# Designing a minibinder for the RRM domain of human methenyltetrahydrofolate synthase domain-containing protein

The target is the RRM domain of human methenyltetrahydrofolate synthase domain-containing protein.

Target sequence: ADVYVGNLPGDARVSDLKRALRELGSVPLRLTWQGPRRRAFLHYPDSAAAQQAVSCLQGLRLGTDTLRVALARQ

Starting binder sequence: GKSLKEISEEFLKKMEKEGKSKESFRKIYKNFLNELDAIGDPNMWKYIKRFHSFMRKKDKKIALEVMKAEGGPPEDLN

Here is the predicted structure of the unmutated complex.
């Protein structure tokens, strides 16, 4: 199951997002980074893990921007 | 406006017909992503994955270079 993360800061590094995910206990199997377009896609083994990630990341701020997080339908 | 599906179908046709070089792959891919950005629907990921698969089938080496240039490759977290 996949999760969309949008509104990343323009200067965000993938390492910043990885650190946040580790701290929140919501580490995906894979991460597809599209930093120049201020987004990333997170790949989880099941829907429960993906929903947990949405809950944990919802409203999280990196720098001054608040992340926009949603489930990405298949 | 166009739907995600319509955009995906349009750009897959462009890539099939016009995708001959790294330059054309990158231009078509970039324009595809720009059209998706205009909609901003998280469900675009389904169509990005399809487009990546098509690019790899057509020319794996060029596809990987272009995807990295426009956003970076997927990363595994362990």
């Amino acid at each position: 199951a996949d999760v969309y993360v949008g509104n990343l800061p323009g200067d965000a590094r993938v390492s910043d997002l990885k650190r946040a995910l580790r701290e929140l206990g919501s580490v995906p199997l894979r991460l597809t980074w599209q930093g120049p377009r201020r987004r990333a896609f997170l790949h989880y083994p099941d829907s429960a893990a993906a929903q947990q990630a949405v809950s944990c990341l919802q409203g999280l701020r990196l720098g001054t921007d608040t992340l926009r997080v949603a489930l990405a339908r298949q | 406006g166009k739907s995600l599906k319509e955009i995906s179908e349009e750009f897959l046709k462009k890539m099939e017909k016009e995708g001959k070089s790294k330059e054309s792959f990158r231009k078509i891919y970039k324009n595809f992503l720009n059209e998706l950005d205009a909609i901003g629907d998280p469900n675009m990921w389904k169509y990005i994955k399809r487009f990546h698969s098509f690019m790899r089938k057509k020319d794996k080496k060029i596809a990987l270079e272009v995807m990295k240039a426009e956003g970076g490759p997927p990363e595994d977290l362990n």

All structures and effects on binding described here are computed, and none has been measured in an experiment.

## Helices 3 and 4

What happens when W45F replaces a tryptophan in the binder's helix 3 with phenylalanine?

Result: Predicted binding is weaker than for the starting design. W45 rests against the target's D2, T32 and F41 and donates a hydrogen bond to D2. With F45, the binder cannot be placed reliably on the target, so its new contacts are unknown. Phenylalanine is smaller and lacks the ring NH, and either difference could matter. The starting sequence remains the working design.

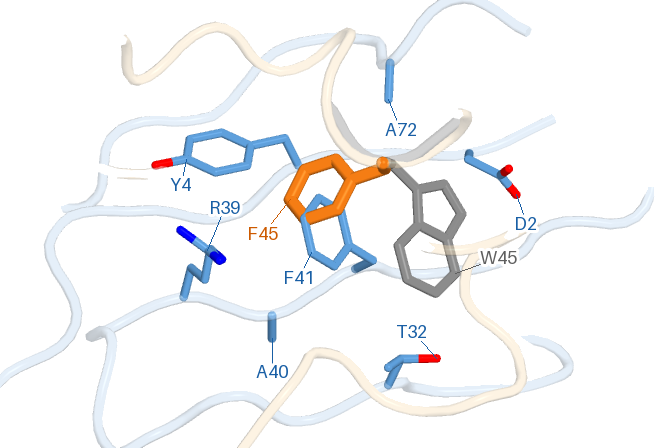
W45F is overlaid on the earlier pose, with the old side chain gray, the new one orange, and target residues including D2, T32 and F41 blue. Only one of the repeated predictions is pictured each time, with dashes for its possible hydrogen bonds; some don't hold up in repeat predictions, and the text doesn't count them.

How does the binder respond to N43E, which puts an acid near the start of helix 3?

Result: The change is expected to hurt. N43 lies against the target's R73 and hydrogen bonds to its backbone, whereas the glutamate variant has no dependable pose. An acid near an arginine may look attractive, but a bond to the backbone probably depends more on reach and hydrogen bonding geometry than on charge. N43 stays.

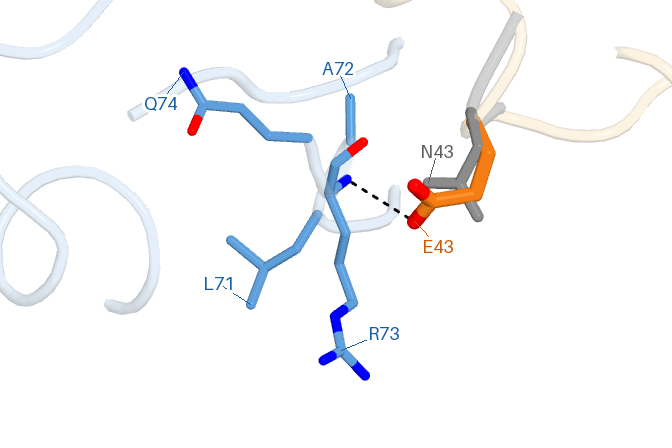
N43E is shown beside target residues L71, A72, R73 and Q74.

What comes of I62A, which trims an isoleucine in helix 4 to alanine?

Result: Predicted binding is much stronger. Neither residue makes lasting contact with the target. Elsewhere, binder D37 gains packing against target R37, while binder K49 loses its salt bridge to target D2. These shifts do not explain so large a gain, though a smaller side chain might let the helices settle differently. I62A enters the working design.

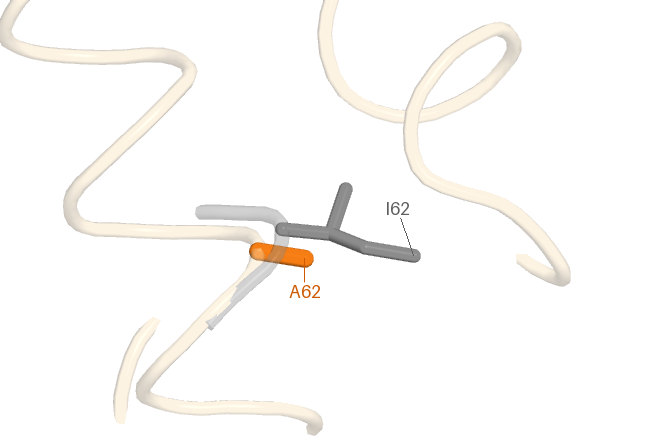
I62A is shown with no target residue near enough to draw.

## The tail and helix 3

How does E75L fare, exchanging an acid in the binder's tail for leucine?

Result: It is predicted to be very damaging. E75 forms a salt bridge with target K18, and its backbone hydrogen bonds to that of target L31. The leucine variant's placement is uncertain. Leucine could in principle keep the backbone bond but cannot pair with lysine, which suggests that the charge helps secure the tail. E75 is retained.

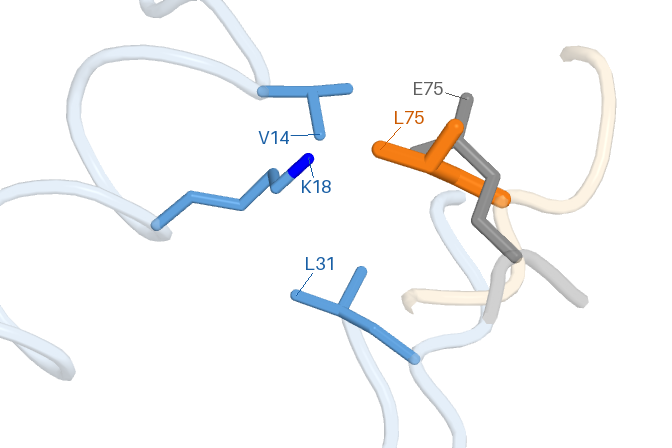
E75L appears with target residues V14, K18 and L31.

What does N43W do by bringing a large aromatic ring to helix 3?

Result: This round leaves predicted binding far weaker. No trustworthy pose emerges to show what replaces the asparagine's packing and hydrogen bond at target R73. Tryptophan and glutamate differ greatly, yet both are larger than asparagine and lack its amide, so a compact amide may suit this site. The change is dropped.

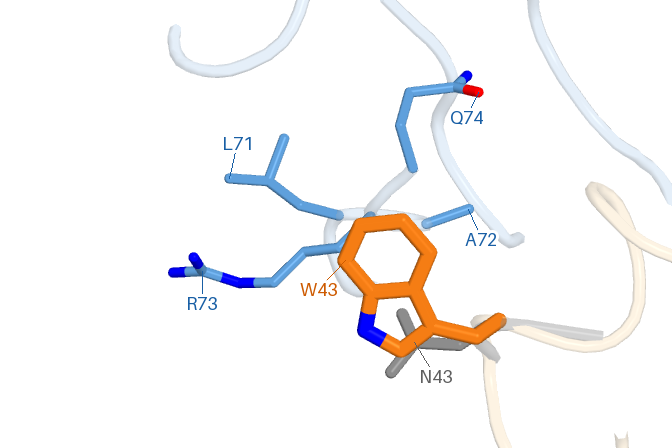
N43W is superimposed on the earlier pose near target residues L71 to Q74.

What follows from W45H, which puts a smaller, polar ring in helix 3?

Result: The change is expected to hurt badly. In the working design, W45 touches the target's D2, T32, F41 and H43 and hydrogen bonds to D2. The histidine variant cannot be positioned with confidence. Histidine can offer a ring NH and phenylalanine a hydrophobic face, but neither substitutes, so the site may need tryptophan's breadth or both features together. W45 stays.

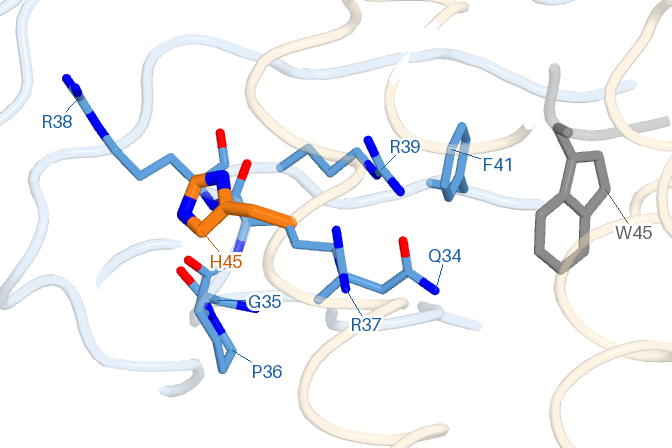
W45H is overlaid on the earlier pose, with target residues including Q34, R37, R39 and F41.

## The turn into helix 3

What is the effect of G40D, which adds an acid to the loop before helix 3?

Result: It is predicted to be advantageous. The glycine has no persistent contact with the target. D40 hydrogen bonds to target Y4 and engages target R68 through both a salt bridge and a backbone hydrogen bond. The short carboxylate appears to extend the interface by meeting a hydroxyl and a positive charge together. G40D joins I62A in the working design.

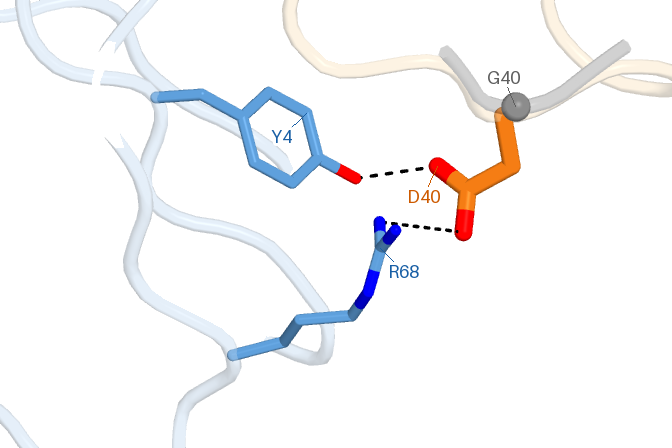
G40D is shown with target residues Y4 and R68.

How does P42I turn out, with isoleucine replacing the proline at the start of helix 3?

Result: Predicted binding is much weaker. P42 nestles against the target's Y4, R68 and A70. I42 still meets Y4 and A70 but no longer packs against R68. Proline's compact ring may fit this patch better, and its restricted backbone may help shape the start of the helix. The proline is kept.

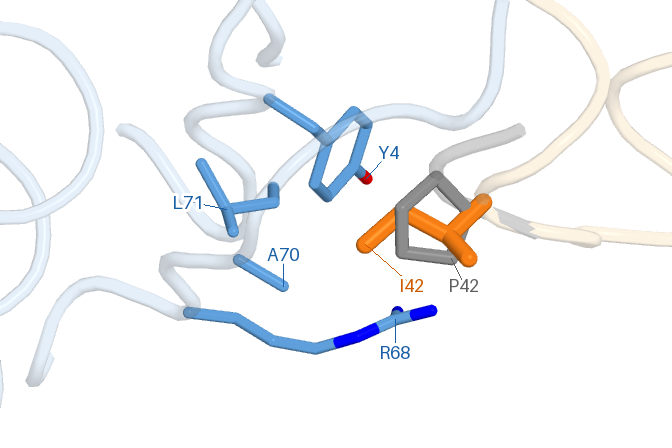
P42I is drawn among target residues Y4, R68, A70 and L71.

What about P42L, which places leucine at the same position?

Result: The change is predicted to be highly damaging. The proline's contacts with target Y4, R68 and A70 give way to a complex too uncertain to interpret. Together with the isoleucine round, this suggests that hydrophobicity alone cannot replace proline's shape and rigidity. The working design is unchanged.

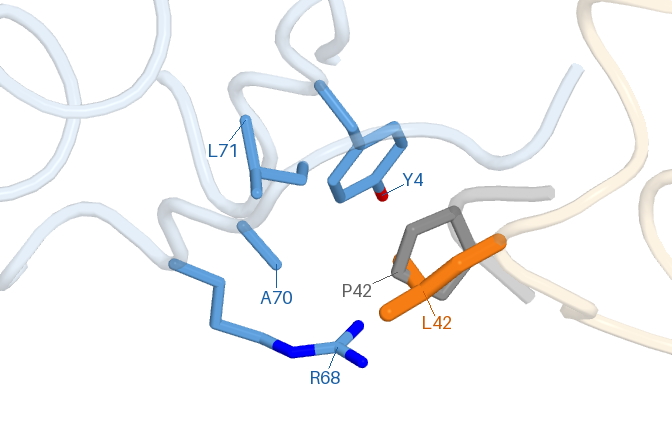
P42L appears beside target residues Y4, R68, A70 and L71.

What happens when D40Q turns the loop's aspartate into a longer, neutral amide?

Result: This is expected to hurt considerably. Q40 only grazes target R68, losing the aspartate's salt bridge and backbone hydrogen bond there, along with its hydrogen bond to target Y4. Since aspartate outperforms both glycine and glutamine, its advantage probably comes from negative charge at a short reach. D40 stays.

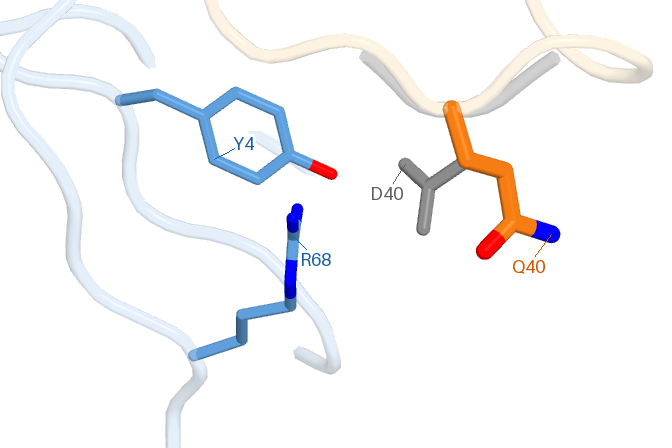
D40Q is shown next to target residues Y4 and R68.

## The base of the tail and helix 2

How does the design take G71R, which puts arginine in the loop after helix 4?

Result: Predicted binding is far weaker. G71 lightly brushes the target's W33, Q34 and P36, and the arginine variant finds no convincing pose. There may be too little room for a long side chain, or the loop may need a backbone shape that glycine adopts easily. The glycine remains.

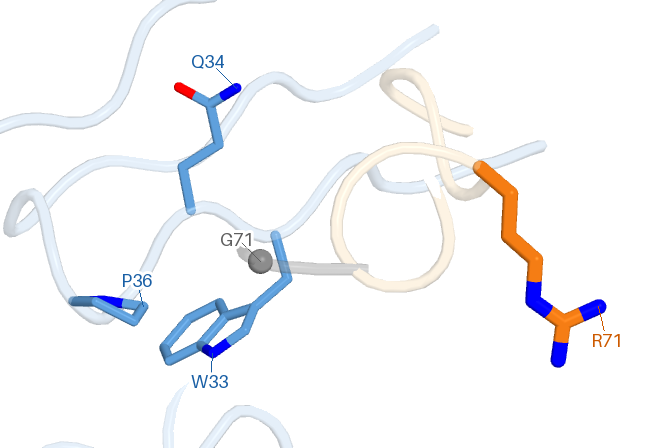
G71R is laid over the earlier pose beside target residues W33, Q34 and P36.

What does D37E do by lengthening an acid in helix 2?

Result: It is predicted to be very damaging. Binder D37 forms salt bridges with the target's R37 and R39. E37 keeps the packing and salt bridge at R37 but loses R39. Elsewhere, binder D40 loses its backbone hydrogen bond to target R68, while binder D76 gains a salt bridge to target R30. The charge is the same, so aspartate's length seems important for reaching both arginines. D37 is retained.

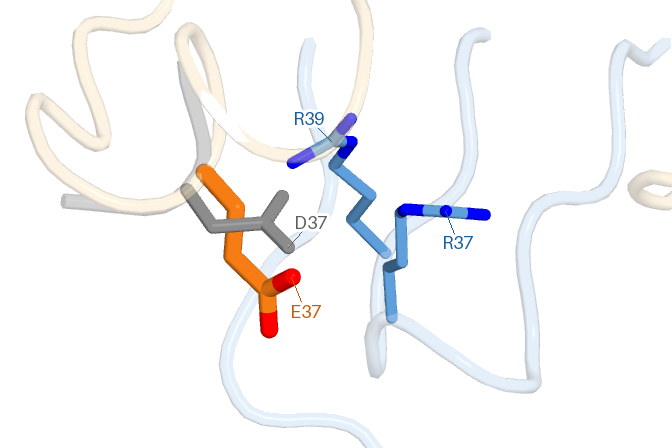
D37E is drawn with target residues R37 and R39.

What comes of L33K, which swaps a leucine in helix 2 for lysine?

Result: The change is expected to hurt greatly. L33 leans on target R37, while the lysine variant has no reliable placement. Leucine can pack along the nonpolar part of an arginine, whereas lysine brings a like charge close to it, making repulsion a plausible cause. The working design keeps L33.

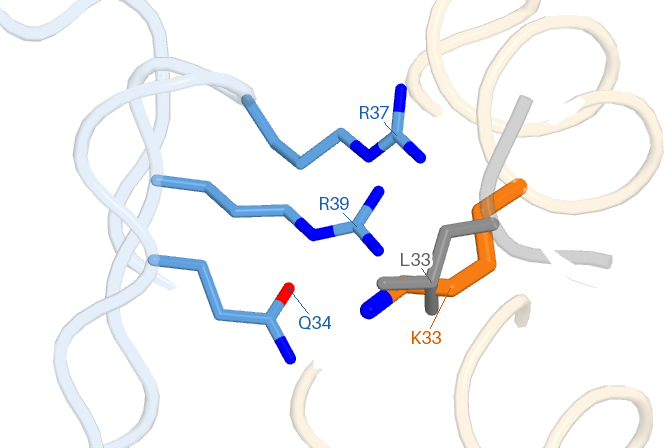
L33K appears with target residues Q34, R37 and R39.

## The tail prolines and the start of helix 3

How does P74Q fare, replacing a tail proline with glutamine?

Result: It is predicted to be tolerated, with binding about the same. P74 only skims the target's R30, L31 and T32. Q74 packs against target L31 and W33 and forms a hydrogen bond between its backbone and that of L31. Binder G71 and D76 gain backbone hydrogen bonds to target Q34 and K18, respectively, and binder L77 gains packing against target L29. However, binder E70 loses its salt bridge to target R37. That loss, or a more flexible tail, may offset the added contacts. The change is not carried forward.

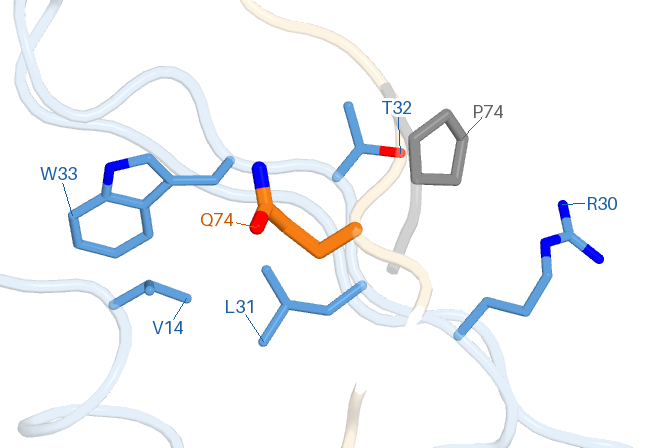
P74Q is shown among target residues V14, R30, L31, T32 and W33.

What is the effect of P73L, which replaces the neighboring proline with leucine?

Result: The change is expected to help. P73 makes only glancing contact with target L31, and L73 is similarly marginal against L31 and T32. Elsewhere, binder K49 regains its salt bridge to target D2, binder G71 gains a backbone hydrogen bond to target Q34, and binder E70 loses its salt bridge to target R37. The leucine's own contacts explain little, so the benefit may come from how the tail settles. P73L is added to the working design.

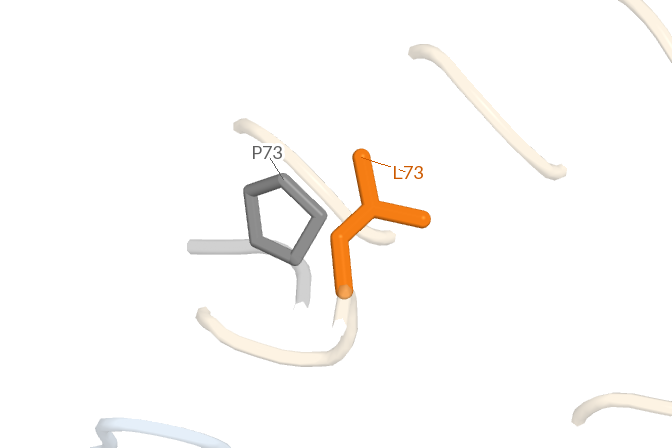
P73L is shown without target residues, as none lies close enough to draw.

What happens when N43D converts the asparagine in helix 3 to an acid of similar size?

Result: Predicted binding is much weaker. N43 packs against target R73 and bonds to its backbone, but D43 holds no stable target contact. Binder L77 also loses its backbone hydrogen bond to target R22. Size alone therefore cannot explain the preference at this position. Asparagine's side-chain NH2, absent from aspartate, glutamate and tryptophan, may be a donor placed just where the target backbone accepts one. N43 stays.

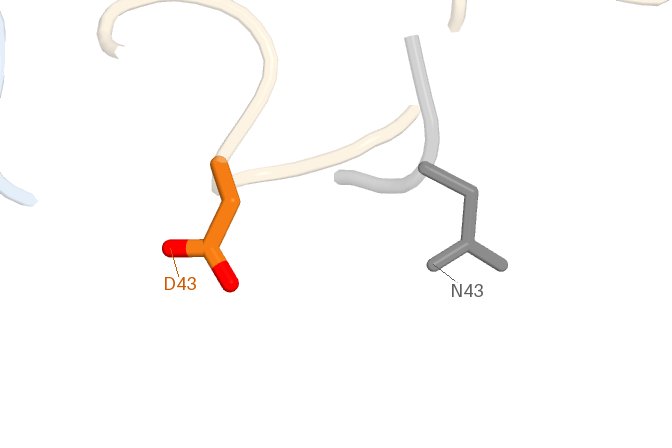
N43D is shown with the old binder overlaid on the new pose and no target residue close enough to draw.

## The whole interface

The best design combines I62A, G40D and P73L. Its predicted binding is much stronger than the starting design's, and its interface is modeled with confidence.

Final binder sequence: GKSLKEISEEFLKKMEKEGKSKESFRKIYKNFLNELDAIDDPNMWKYIKRFHSFMRKKDKKAALEVMKAEGGLPEDLN

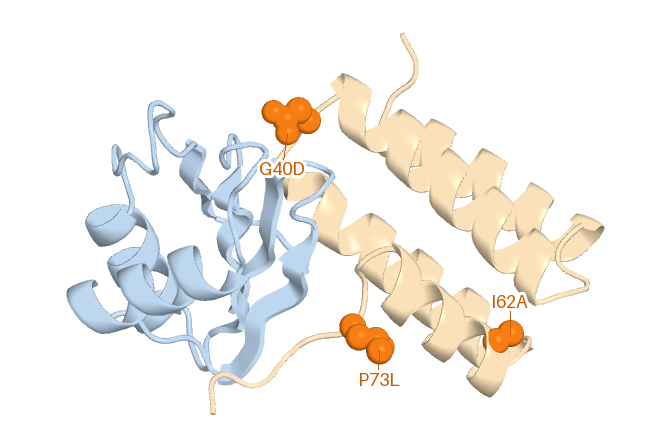
The final complex has the target in pale blue, the binder in pale orange, and the side chains that differ from the start as orange spheres.

The predictions favor a binder that lays helix 3 across the target's strands. They prefer proline at binder position 42 against target Y4, R68 and A70, asparagine at 43 for the backbone of target R73, and tryptophan at 45 over target D2, T32, F41 and H43. Binder M44 and I48 also cover target F41, and binder K49 pairs with target D2, although no round tests these positions.

Around that helix, the predictions favor acids facing the target's positive charges: aspartate at binder position 37 for R37 and R39, aspartate at 40 for R68 and nearby Y4, and glutamate at 75 for K18. Binder L33 supplies nonpolar packing against target R37, and the untested L77 holds the tail against a patch that includes target V27, P28 and L31. Alanine at binder position 62 and leucine at 73 are favored too, probably for indirect reasons.

The changes to avoid in the binder, according to the predictions, are smaller rings at 45, acids or bulk at 43, branched side chains in place of P42, positive charges at 33 or in place of G71, a longer acid at 37, and loss of the acid at 40 or 75.